# Nanobody variants against Mycobacterium tuberculosis MT3158

The starting design is a nanobody (VHH) that lays its CDR3 along a strand of MT3158, an uncharacterized protein from Mycobacterium tuberculosis, while CDR1 and CDR2 rest on neighbouring helices. All structures and outcomes here are computed predictions, and none has been measured.

Target: MVRETRVRVARVYEDIDPDDGQRVLVDRIWPHGIRKDDQRVGIWCKDVAPSKELREWYHHQPERFDEFASRYQEELHDSAALAELRKLTGRSVVTPVTATRHVARSHAAVLAQLLNGR

Starting design: EVQLLESGGGEVQPGGSLRLSCAASGFTFSRAFMSWYRQAPGKQREWVSYISGTGKGDYAESVKGRFTISRDNAKNTLYLQMSSLRAEDTAVYYCAKMGFVDRGPVVWVVIDVWGQGTLVTVKP

Numbering is sequential along each chain and follows no antibody scheme. Binder P105, V107 and V109 make backbone hydrogen bonds with target R11, V9 and V7, respectively. Binder F33, M98 and F100 gather around target Q113, while binder R31 and K56 form salt bridges with target D66 and E74.

## The CDR3 strand and the CDR2 edge

Round 1 combines Y50M, K56N, V107Y and V109Y. Binder Y50 hydrogen-bonds to target R86, K56 pairs with target E74, and both valines line the target strand. The variant ranks far worse than the start and cannot be placed reliably. The tyrosines may crowd the strand pairing, though no substitution is isolated.

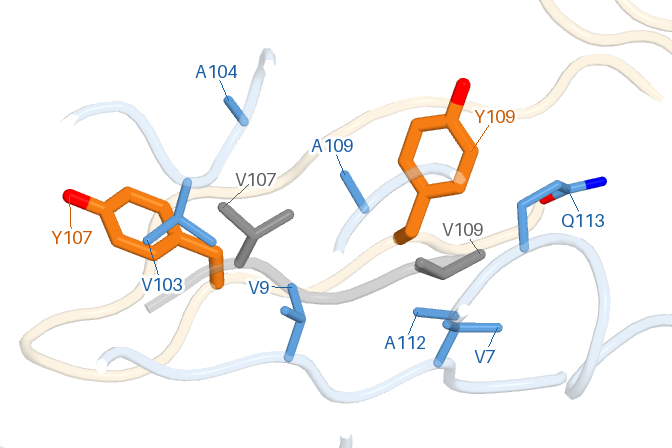
V109Y and V107Y near target V7, V9 and A112, with old side chains gray, new ones orange and target residues blue. The close-ups each come from a single predicted structure, whose polar contacts are dashed; a bond that most other predictions lack is treated as absent in the text.

Round 2 makes P105Q, replacing a proline that lies against target R11 and E14. The calculation favors it, and it becomes the current lead. Glutamine keeps those contacts and the backbone bond, and binder V110 now meets target R6. Releasing proline's ring constraint may help the strand settle.

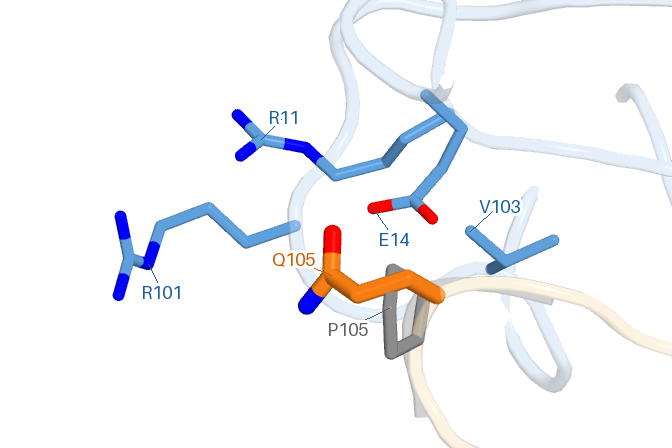
P105Q beside target R11 and E14.

Round 3 tests V109T, where valine sits against target A112, Q113 and N116. It ranks worse than the current lead. Threonine adds hydrogen bonds to target N116 and the V7 backbone, but binder Y50 loses its bonds to target R86 and L114. The new bonds may not repay the cost of burying a hydroxyl.

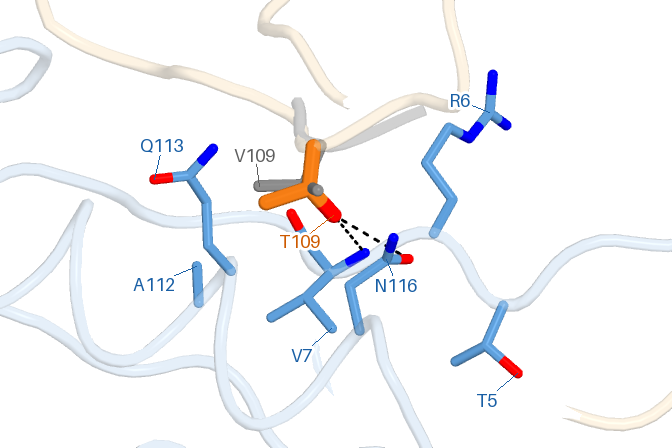
V109T among target V7, A112, Q113 and N116.

In round 4, T54Y replaces a CDR2 threonine resting on target S70. The variant is predicted to bind far more weakly, and its pose is uncertain. An aromatic ring is probably too large this close to the target surface.

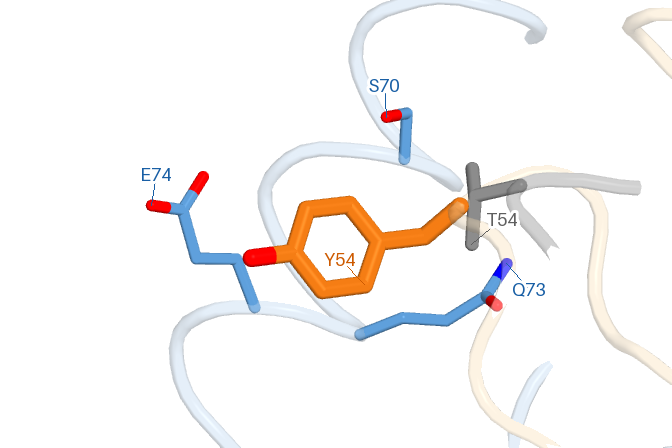
T54Y near target S70, Q73 and E74.

Round 5 joins F100W, G104V, V107Y and V110H. Binder F100 touches target A109 and Q113, G104 grazes target V103, V107 covers target V103 and A104, and V110 meets target R6. The set is strongly disfavored, with no dependable placement. Every side chain grows, so crowding is plausible, but its source is unresolved.

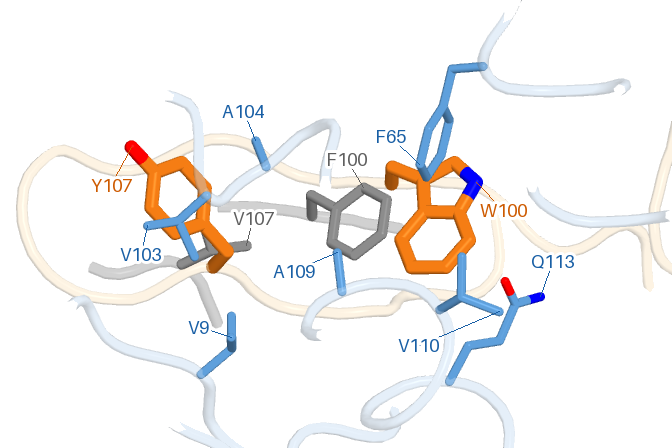
V107Y and F100W with target V9, V103, A104 and Q113.

Round 6 introduces W108D at a tryptophan lying on target R6 and R8. It probably ranks worse. Aspartate forms a salt bridge with R8 and touches target T5, but leaves R6, and the bridge from binder R31 to target D66 goes too. One charge pair may be a poor exchange for a broad ring against two arginines.

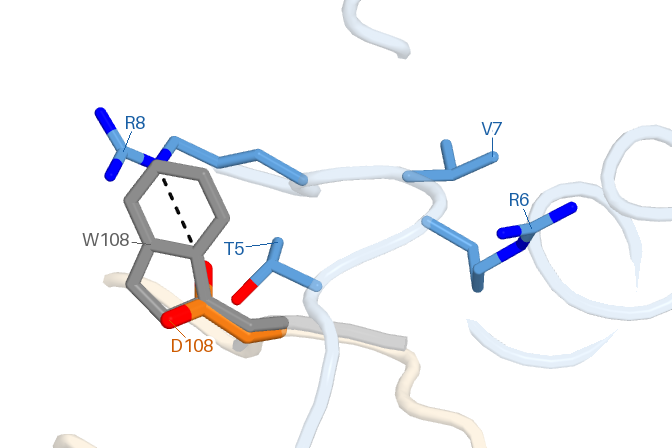
W108D alongside target T5, R6 and R8.

## Around the target's C-terminal helix

Round 7 makes M98L, at a methionine touching target Q113 and N116. The ranking is essentially unchanged, and the current lead stays. Leucine retains only the N116 contact, which suggests that reaching Q113 from here matters little.

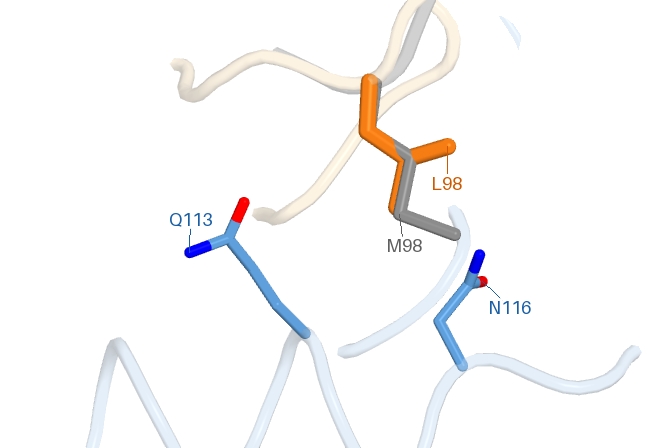
M98L beside target Q113 and N116.

Round 8 combines T54S, M98T, F100I and Q105G. Binder T54 touches target S70, M98 and F100 share target Q113, and Q105 bonds to target R11. The variant ranks about level and is not carried forward. Serine gains a hydrogen bond to S70, T98 and I100 still reach Q113, and glycine loses the R11 bond. Gains and losses may cancel.

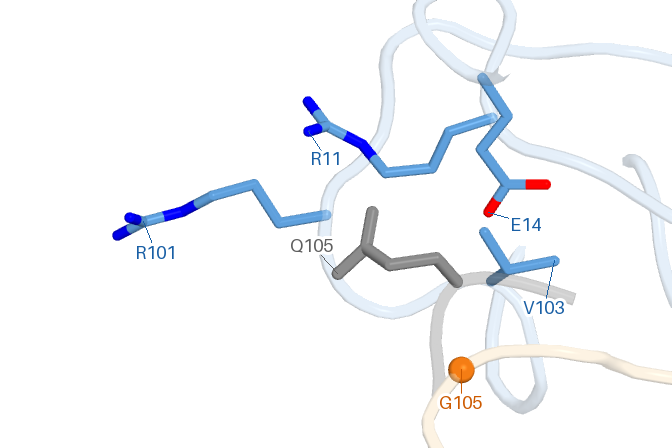
Q105G near target R11 and E14.

In round 9, Y50R replaces a tyrosine that hydrogen-bonds to target R86 and the L114 backbone. It outperforms the current lead in silico and takes its place. Arginine bonds to the backbone of target Q113, L114 and N116. Exposed carbonyls at a helix's C-terminal end suit a positive donor, which likely outweighs repulsion from nearby target R86.

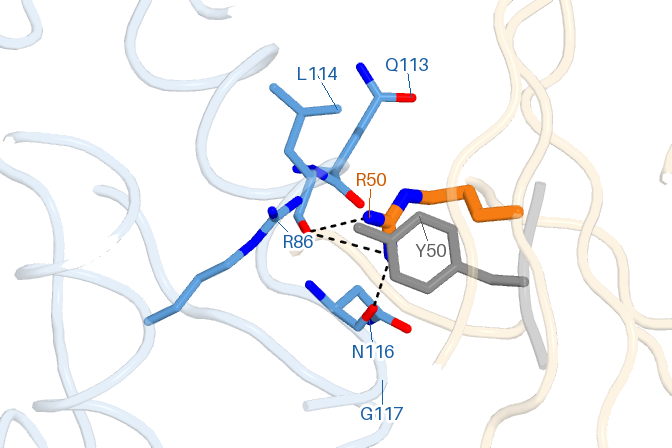
Y50R with target R86, Q113, L114 and N116.

Round 10 tests K56L, where lysine now only brushes target Q73 and E74. Predicted binding is about the same, so lysine stays. Leucine nestles against target Q73, L76, H77 and L114, while binder Y37 and V109 lose hydrogen bonds to target N116, possibly offsetting the added packing.

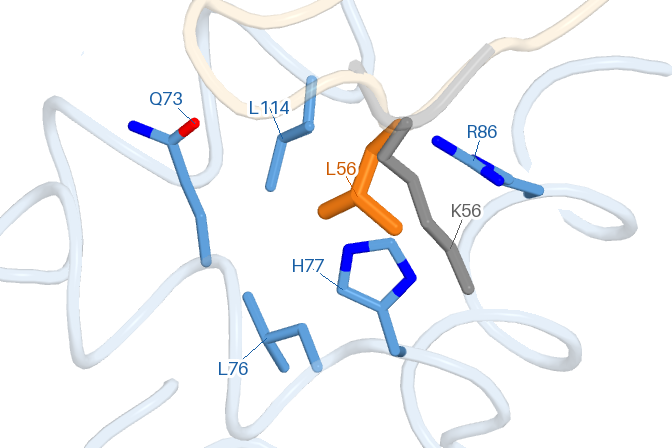
K56L among target Q73, L76, H77 and L114, with the old binder overlaid on the new pose.

## Along the CDR3 loop

Round 11 makes V110Y at a binder valine that leans on target R6. The calculation strongly disfavors it and yields no trustworthy pose. The position may need a compact, strand-favoring side chain, which would also fit the histidine variant in round 5.

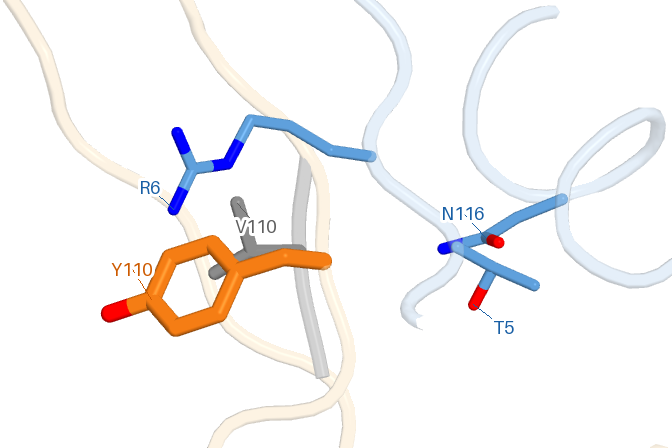
Binder V110Y near target T5, R6 and N116.

With M98P, round 12 removes the methionine that meets target Q113 and N116. The ranking barely moves, and the current lead is kept. Proline makes no lasting target contact, again suggesting that this side chain contributes little.

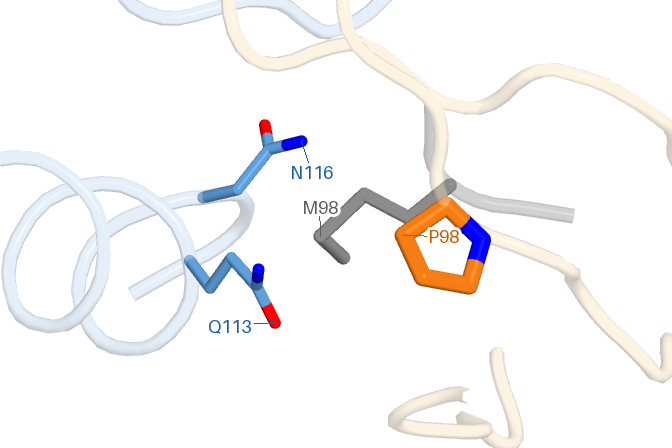
M98P with target Q113 and N116.

Round 13 brings together K56Y, G104W, V107R and W108Y. Binder K56 and G104 hardly reach the target, whereas V107 pairs with target V9 and W108 covers target R6 and R8. The variant ranks far worse, and its placement is unclear. Arginine may suit the nonpolar site of binder V107 poorly, but the other substitutions could also be responsible.

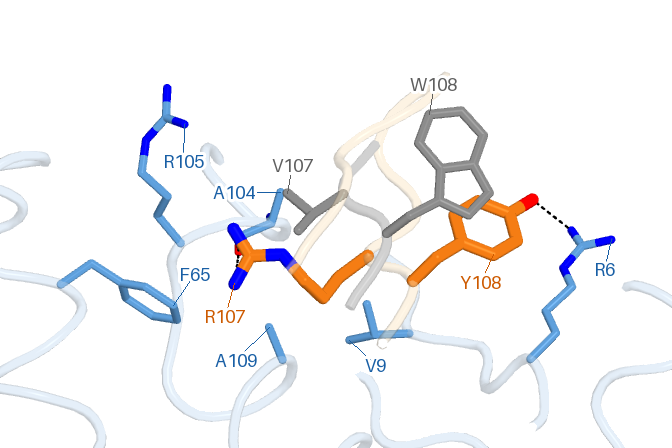
V107R and W108Y near target R6, V9 and A104, with the old binder overlaid on the new pose.

Round 14 tests G104Y alone, at a glycine that just skims target R101 and V103. It underperforms by a wide margin in silico, without a reliable pose. Such faint contacts do not explain the result. The loop may need a backbone shape that glycine adopts easily, consistent with the valine and tryptophan variants in rounds 5 and 13.

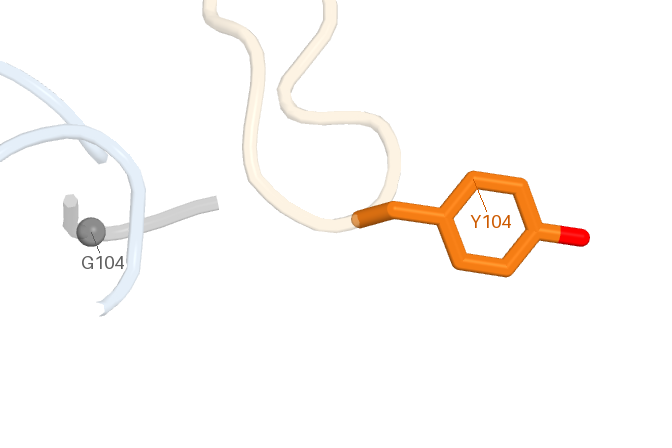
G104Y, with the old binder overlaid on the new pose and no target residue near enough to draw.

Round 15 combines R31N, K56H, V107D and W108L. Binder R31 touches target D66, K56 is marginal, and V107 and W108 lie along the target strand. Binding is predicted to be far weaker, and no credible arrangement emerges. Placing a charge against target V103 and A104 and losing the tryptophan ring are both plausible costs, inseparable here.

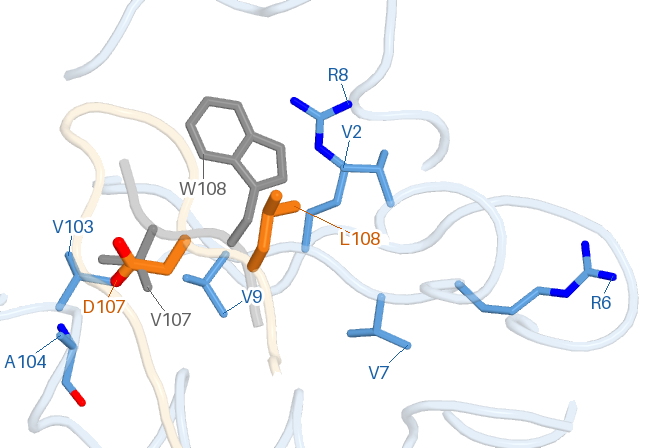
V107D and W108L with target R6, R8, V9 and V103.

In round 16, F100Q replaces a phenylalanine resting on target Q113. The calculation shows no real preference, leaving the current lead in place. Glutamine instead touches target A104 and hydrogen-bonds to its backbone, so the ring appears dispensable.

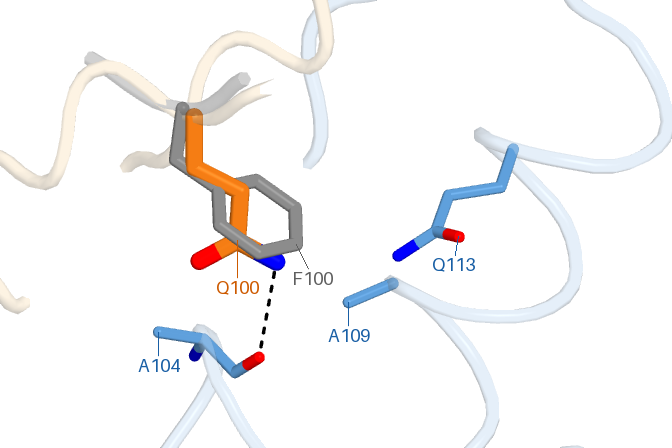
F100Q near target A104, A109 and Q113.

Round 17 applies M98T, F100I, Q105G and V106S. Binder M98 and F100 contact target Q113, Q105 bonds to target R11, and V106 lies on target R8. The set ranks worse. T98 still meets Q113, but the other new residues make only glancing contact, and the R11 bond disappears. This end of the strand may loosen. Round 8 tolerates three of these substitutions, but it also differs at binder positions 50 and 54, so V106S is only a suspect.

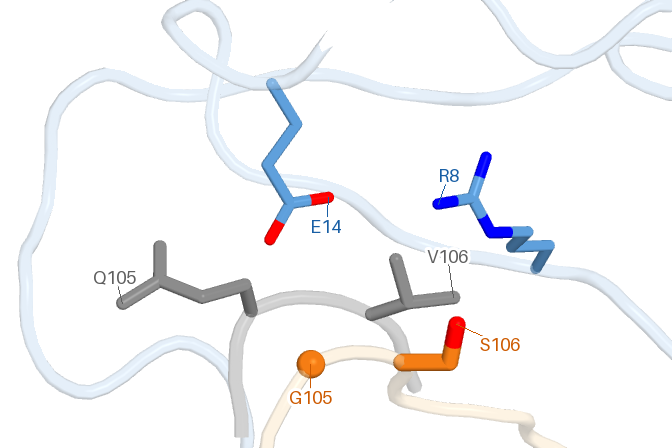
Q105G and V106S beside target R8 and E14, with the old binder overlaid on the new pose.

## The helical face around target Q73 and Q113

Round 18 combines T54G, K56L, M98I and F100I. Binder T54 hydrogen-bonds to target S70, K56 scarcely reaches target Q73 and E74, and M98 and F100 flank target Q113. The variant is predicted to bind more tightly and becomes the current lead. The G54 backbone bonds to target Q73, L56 fits against target Q73, H77 and L114, and both isoleucines preserve the earlier contacts. K56L alone is neutral, so the substitutions may cooperate, perhaps by seating CDR2 closer.

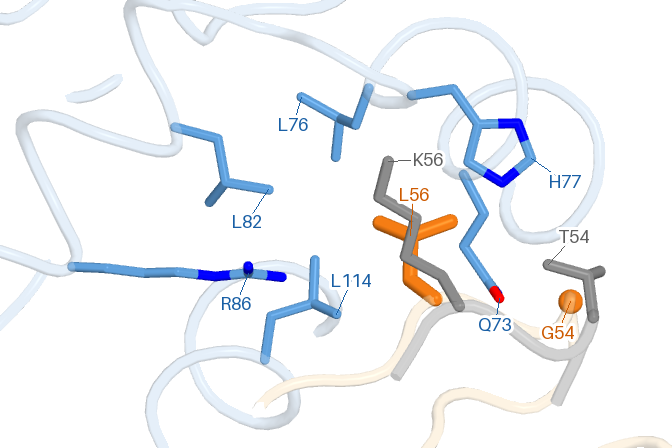
K56L and T54G near target Q73, H77 and L114, with the old binder overlaid on the new pose.

Round 19 makes F33N, where phenylalanine spans target Q73, Q113 and L114. It ranks about the same and is not adopted. Asparagine hydrogen-bonds to Q113, which may compensate for the lost packing.

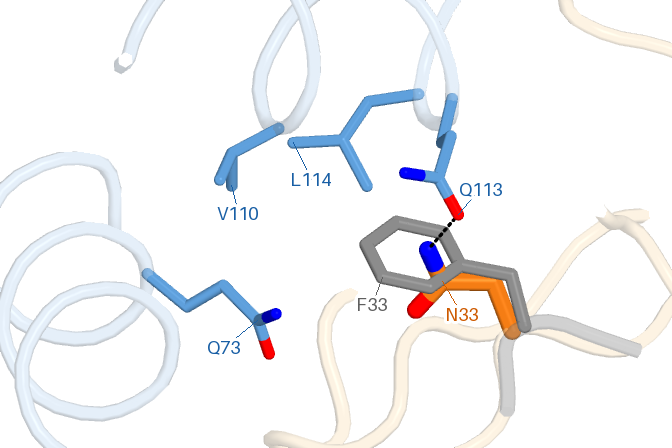
F33N among target Q73, Q113 and L114.

## The interface as a whole

The best design overall comes from round 18 and carries Y50R, T54G, K56L, M98I, F100I and P105Q. It ranks far better than the start, and its interface is predicted with confidence.

Final design: EVQLLESGGGEVQPGGSLRLSCAASGFTFSRAFMSWYRQAPGKQREWVSRISGGGLGDYAESVKGRFTISRDNAKNTLYLQMSSLRAEDTAVYYCAKIGIVDRGQVVWVVIDVWGQGTLVTVKP

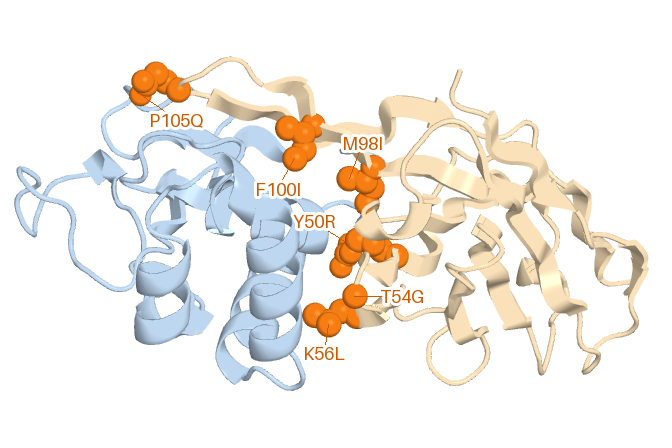
The final complex, with the target pale blue, the binder pale orange and side chains that differ from the start as orange spheres.

The predictions favor a CDR3 whose backbone pairs with target V7, V9 and R11. They prefer glutamine to proline at binder position 105, valine to threonine at 109, and probably tryptophan to aspartate at 108, against target R6 and R8. Compact nonpolar valines remain the best-supported choice at binder 106, 107 and 110, although 106 and 107 are varied only in combinations.

On the helical face, they favor arginine at binder 50, donating hydrogen bonds to the backbone around target L114 and N116. Glycine at binder 54 and leucine at 56 are favored as a set with isoleucines at 98 and 100. Binder positions 33, 98 and 100 each accept quite different side chains with little predicted change.

The calculations argue most clearly against bulk at binder 54, 104 and 110, where a single tyrosine is enough for a large drop. Every combination with an aromatic or charged residue at binder 107 also ranks far worse. Along the paired strand, an extra hydrogen bond or salt bridge does not appear to make up for losing a nonpolar side chain.